Substitutions in a nanobody against GEK1

The target is D-aminoacyl-tRNA deacylase (GEK1) from Arabidopsis thaliana: MVTLIVATTADPASINPAAALLAMPGWTAGPILPPDIKSFSNKQTRVIQHDRSIVKEDDLDLRWEEATGEVVDEVIFLSRHTAVSNRPALTVHPIGVLHLKDGESPPQGGKPGWAALPSTRIGPWFRLLKKMAEAHGLVPEFEITLEATHHGPITNKPTMFLEIGSTEEYWKRQDAAQVMALLMWEGLGLGGSEEVGKWKSETGKRKVLLGIGGGHYAPRHMDIALKDDIWVGHLLSGYSLPMEDPTQTKTTPGENYIGGNWRQSIKAAFEATKASFPGGEILAHLDHKSFKGWQKKAITEFLAEESINVGKPNDFT

The starting nanobody, numbered sequentially rather than by an antibody scheme: QGQLVESGGGLVQPGGSLRLSCADAGSIFSDYAMAWYRQAPGKERELVARISSGGSTNYADFVKGRFTISRDNAKSTLYLQMNSLKPEDTAMYYCAATEVYSDYGETYYDYWGQGTRVTVSA

All structures and outcomes here come from computation, and none has been measured experimentally.

Trial 1. Is the S102N variant expected to bind the target worse?

Prediction: Yes, worse. In the binder's CDR3 loop, S102 hydrogen-bonds to target Q108. With asparagine, the pose shifts and this position bonds through its backbone to target T82 and A83. The binder's N-terminus gains contacts, but CDR1 loses its hold on target V84, S85 and R87, which may outweigh the gains. The starting design remains the parent, the best design so far.

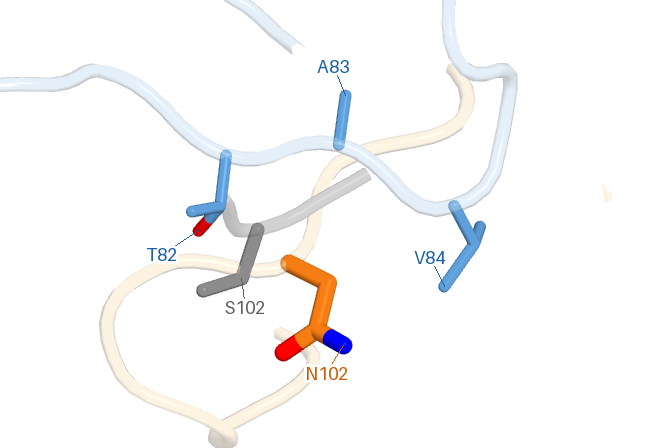
S102N beside target T82, A83 and V84, with the old binder overlaid on the new pose, the old side chain gray, the new one orange and target residues blue. Only one of the repeated predictions is pictured each time, with dashes for its possible hydrogen bonds; the text counts only contacts that most of the models share.

Trial 2. Does D103Y/R117L improve the predicted affinity?

Prediction: No, affinity drops sharply. In the parent, CDR3 D103 forms a salt bridge with target R80 and a hydrogen bond with T82, while framework R117 bonds to target Q248. The variant cannot be placed reliably. Losing the charge pair is a plausible cause, although the two substitutions are not separated.

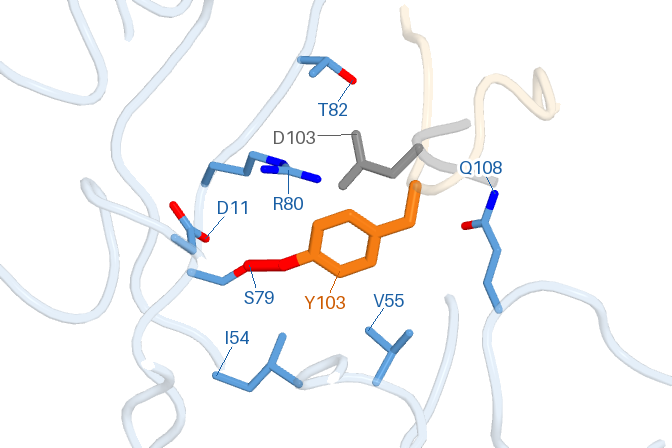
D103Y among target residues including R80, T82 and Q108.

Trial 3. Does G2V/D103E make a better or a worse binder in the model?

Prediction: Neither; it stays comparable. Binder position 2 makes no lasting contact as glycine or valine. The longer E103 keeps the salt bridge to target R80 but loses the bond to T82, suggesting that the negative charge matters more than that bond. The parent is unchanged.

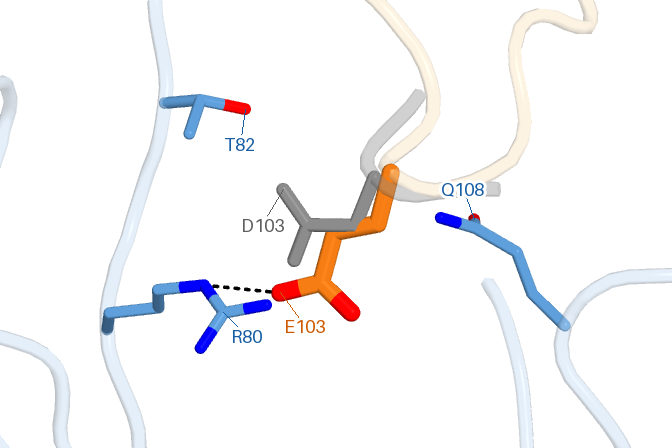
D103E beside target R80, T82 and Q108.

Trial 4. Is the E106Y variant predicted to bind worse?

Prediction: Yes, worse. CDR3 E106 rests against target P107 in the parent. Replacing the acid with a bulky aromatic ring leaves the binding pose uncertain, so no new contacts are available to explain the decline.

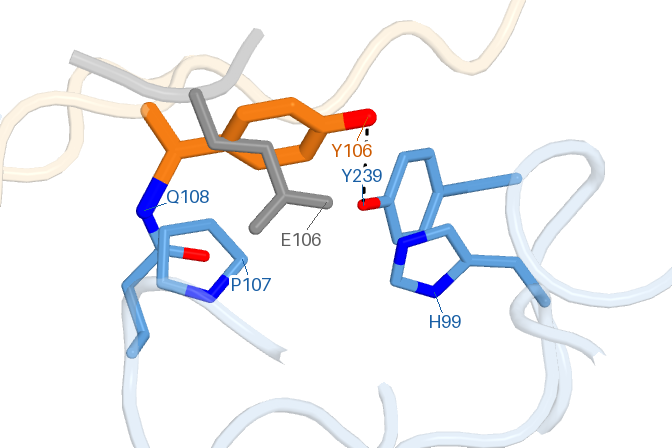
E106Y with target H99, P107, Q108 and Y239.

Trial 5. Does V100Y/S102D/D103E improve the computed affinity?

Prediction: Yes, affinity improves. Binder V100 lies against target H216 and Y217. The larger Y100 reaches target H81, H150 and H216 and hydrogen-bonds to H150. Binder D102 touches target Q108 without serine's hydrogen bond, while E103 also touches Q108 and keeps the bridge to R80. An aromatic ring with a hydroxyl suits a cluster of histidines and may explain the gain, though it is not tested alone. This variant becomes the parent.

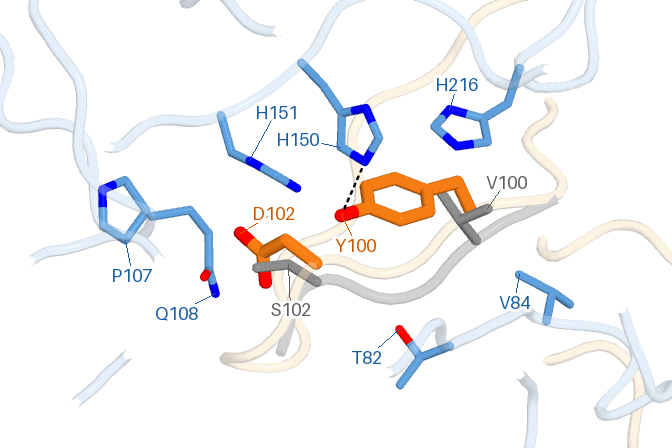
V100Y/S102D with target residues including Q108, H150, H151 and H216.

Trial 6. Is Y104F/Y108I/Y111H expected to give a better or a worse binder?

Prediction: A far worse binder. All three CDR3 tyrosines contact the target in the parent. Y104 hydrogen-bonds to target K56 and the P107 backbone, Y108 leans on target H99 and Y239, and Y111 covers target G214 and G215, bonding to the latter's backbone. The substitutions remove a hydroxyl, remove a ring and shrink a ring, respectively. No dependable pose emerges, and the blame cannot be divided from this trial.

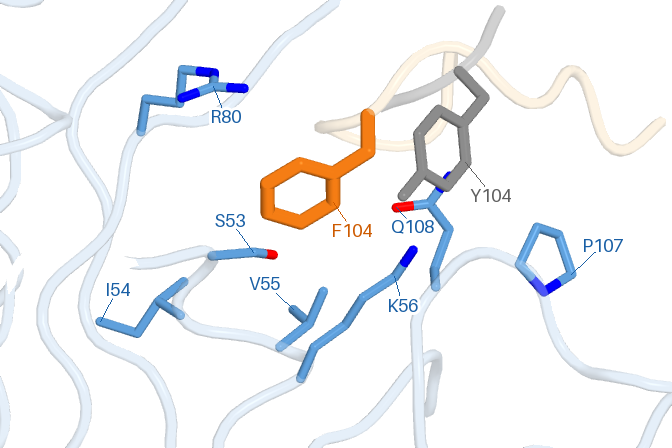
Y104F with target residues including K56, P107 and Q108.

Trial 7. On the present parent, is E106Y expected to weaken binding?

Prediction: No, it binds about equally. Binder E106 now has no stable contact, and tyrosine only grazes target H99. The contrast with trial 4 suggests that a substitution's cost depends on the surrounding loop. It is not carried forward.

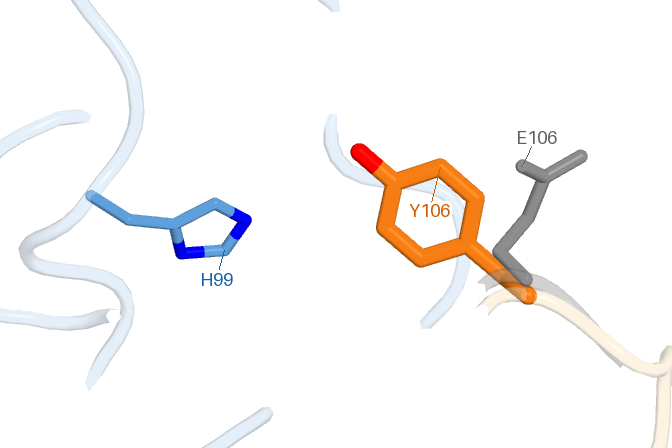
E106Y near target H99.

Trial 8. Does Q1E/E103D improve the modelled affinity?

Prediction: Yes, affinity improves slightly. Binder Q1 only brushes target R220 and K289, whereas the negatively charged E1 forms a salt bridge with R220. The shorter acid at binder position 103 keeps its contacts with target R80 and Q108. The added charge pair may supply the small gain, and both substitutions pass into the parent.

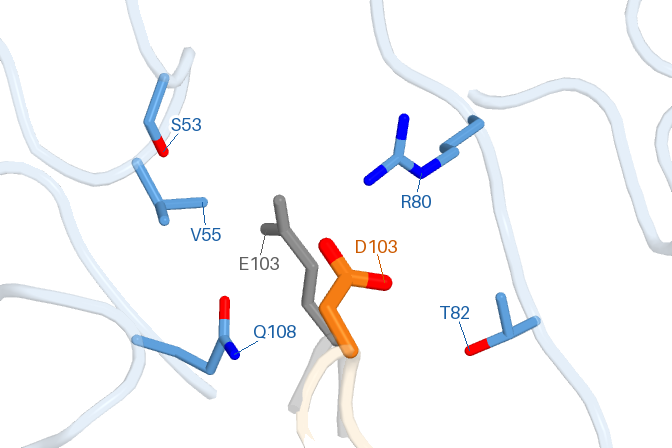
E103D with target residues including R80, T82 and Q108.

Trial 9. Does A25S/R50G/Y104S/E106Y make a better or a worse predicted binder?

Prediction: Neither; it stays comparable. Framework position 25 and CDR2 position 50 have no regular target partner before or after. Binder S104 gives up tyrosine's bonds to target K56 and P107 but bonds to Q108, while binder Y106 settles against P107. Gains and losses may cancel, and the parent stays.

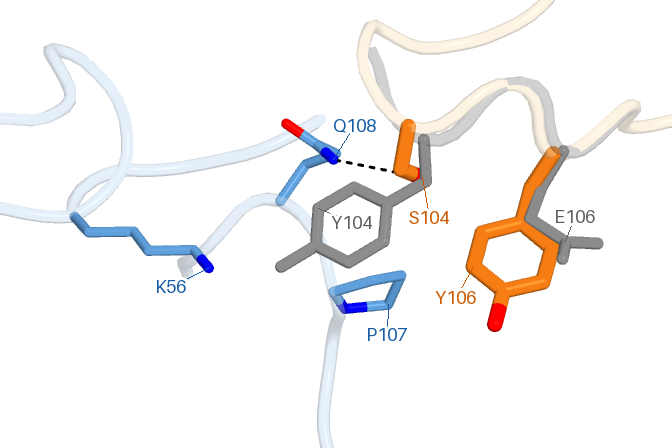
Y104S/E106Y beside target K56, P107 and Q108.

Trial 10. Is the D24A/D103E/Y104S variant expected to bind worse?

Prediction: No, about equally. Framework position 24 does not engage the target with either residue. Binder E103 preserves the bridge to target R80, and the small S104 only skims target P107 and Q108. The tyrosine's contacts therefore seem dispensable in this combination, which is not kept.

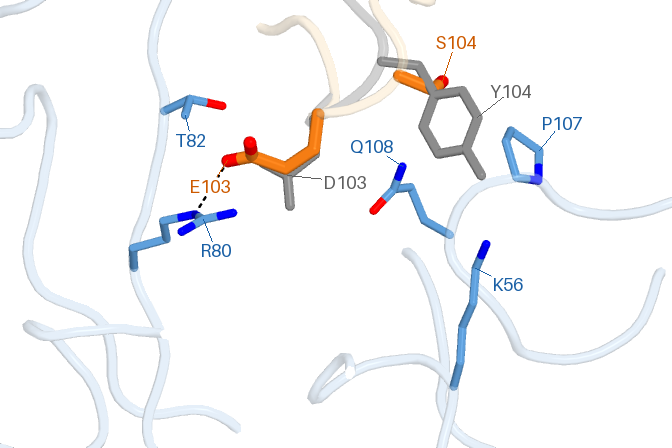
D103E/Y104S with target K56, R80, T82, P107 and Q108.

Trial 11. Does R19T/P87A improve the predicted affinity?

Prediction: No, affinity is steady. Neither framework position holds a contact with the target before or after, which probably explains the lack of effect. The parent is retained.

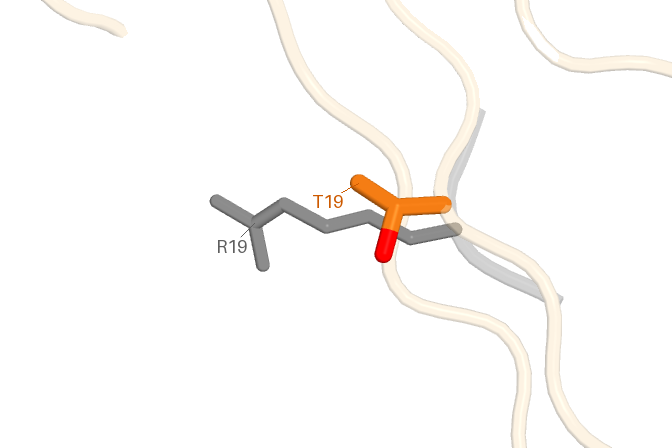
R19T, with no target residue near enough to draw.

Trial 12. Does D103E/Y104S alone give a better or a worse binder in the model?

Prediction: A better binder. Binder E103 keeps its salt bridge and now also lies against target R80 and T82, while S104 again just grazes target P107 and Q108. A smaller neighbour may let the longer acid fit more closely. However, trial 10 differs only by D24A, and the contacts do not clearly explain why that cancels the gain. This variant becomes the parent.

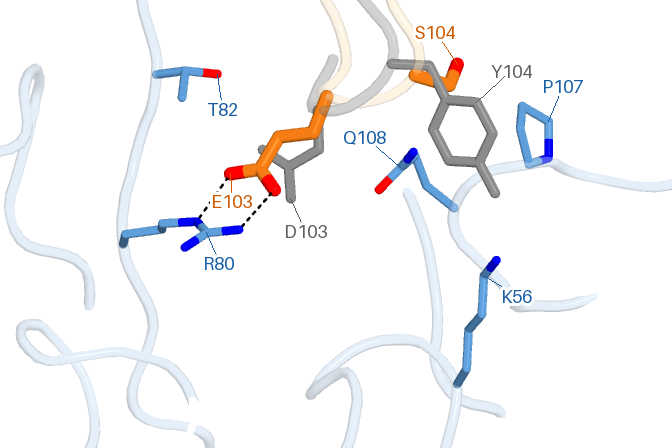
D103E/Y104S beside target K56, R80, T82, P107 and Q108.

Trial 13. Is the Y111H variant predicted to bind worse?

Prediction: No, about equally. Binder Y111 sits against target G214, G215 and S290 and bonds to the G215 backbone. Histidine hardly reaches the two glycines, but new contacts from binder E106 and D110 to target P107 and Y239 may compensate. Y111H alone thus seems unlikely to explain trial 6, though the parent differs. Tyrosine stays.

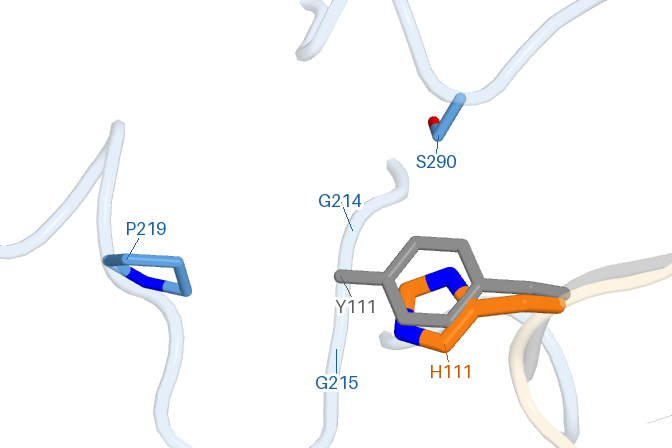
Y111H with target G214, G215, P219 and S290.

Trial 14. Does E99Y/Y100T improve the computed affinity?

Prediction: No, affinity drops steeply. Binder E99 pairs backbone to backbone with target V84 and touches Y217, while binder Y100 sits among the target histidines. The variant has no trustworthy pose. Added bulk at 99, the missing ring at 100, or both could unseat the loop.

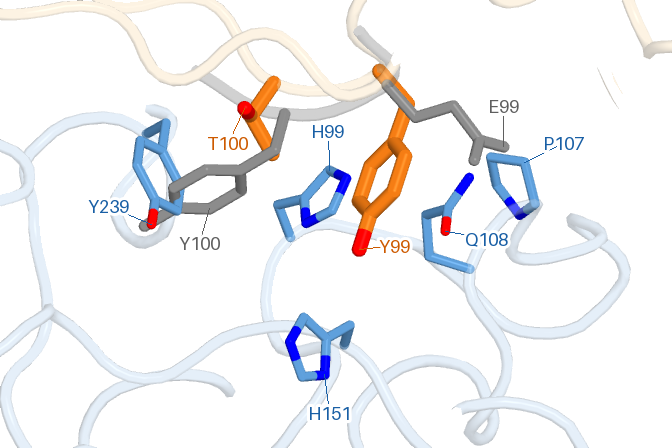
E99Y/Y100T, with the old binder overlaid on the new pose, near target H99, P107, Q108, H151 and Y239.

The best design comes from trial 12 and carries Q1E/V100Y/S102D/D103E/Y104S. It is predicted to bind far better than the start, with moderate confidence in its modelled interface.

Its sequence: EGQLVESGGGLVQPGGSLRLSCADAGSIFSDYAMAWYRQAPGKERELVARISSGGSTNYADFVKGRFTISRDNAKSTLYLQMNSLKPEDTAMYYCAATEYYDESGETYYDYWGQGTRVTVSA

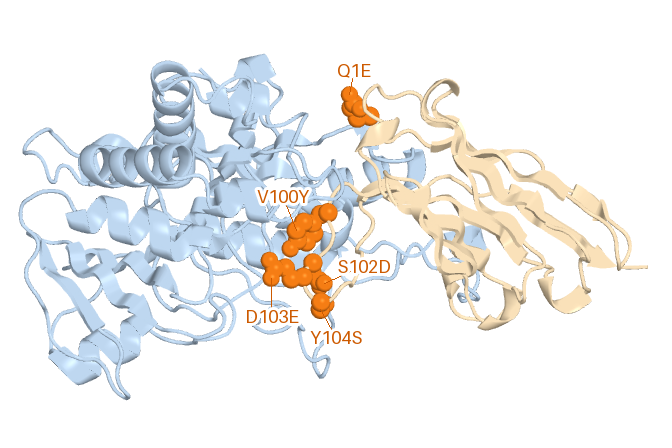
The final complex, with the target pale blue, the binder pale orange and side chains that differ from the start as orange spheres.

Against GEK1, the predictions favor an interface carried by CDR3. They favor an acid at binder position 103 facing target R80, best as glutamate alongside S104, and tyrosine at 100 among target H81, H150 and H216, with binder D102 against target Q108. These gains all arise in combinations. The best design also retains binder E99 against target V84, Y108 against target H99 and Y239, D110 bonded to target S237 and nearby backbone, and CDR1 D31 paired with target R87.

Binder position 111 tolerates histidine, while tyrosine at 106 and the framework substitutions away from the target offer no predicted gain. The predictions disfavor asparagine at 102 and, most strongly, combinations that remove the acid at 103, replace E99 and Y100 together, or strip out several CDR3 tyrosines at once.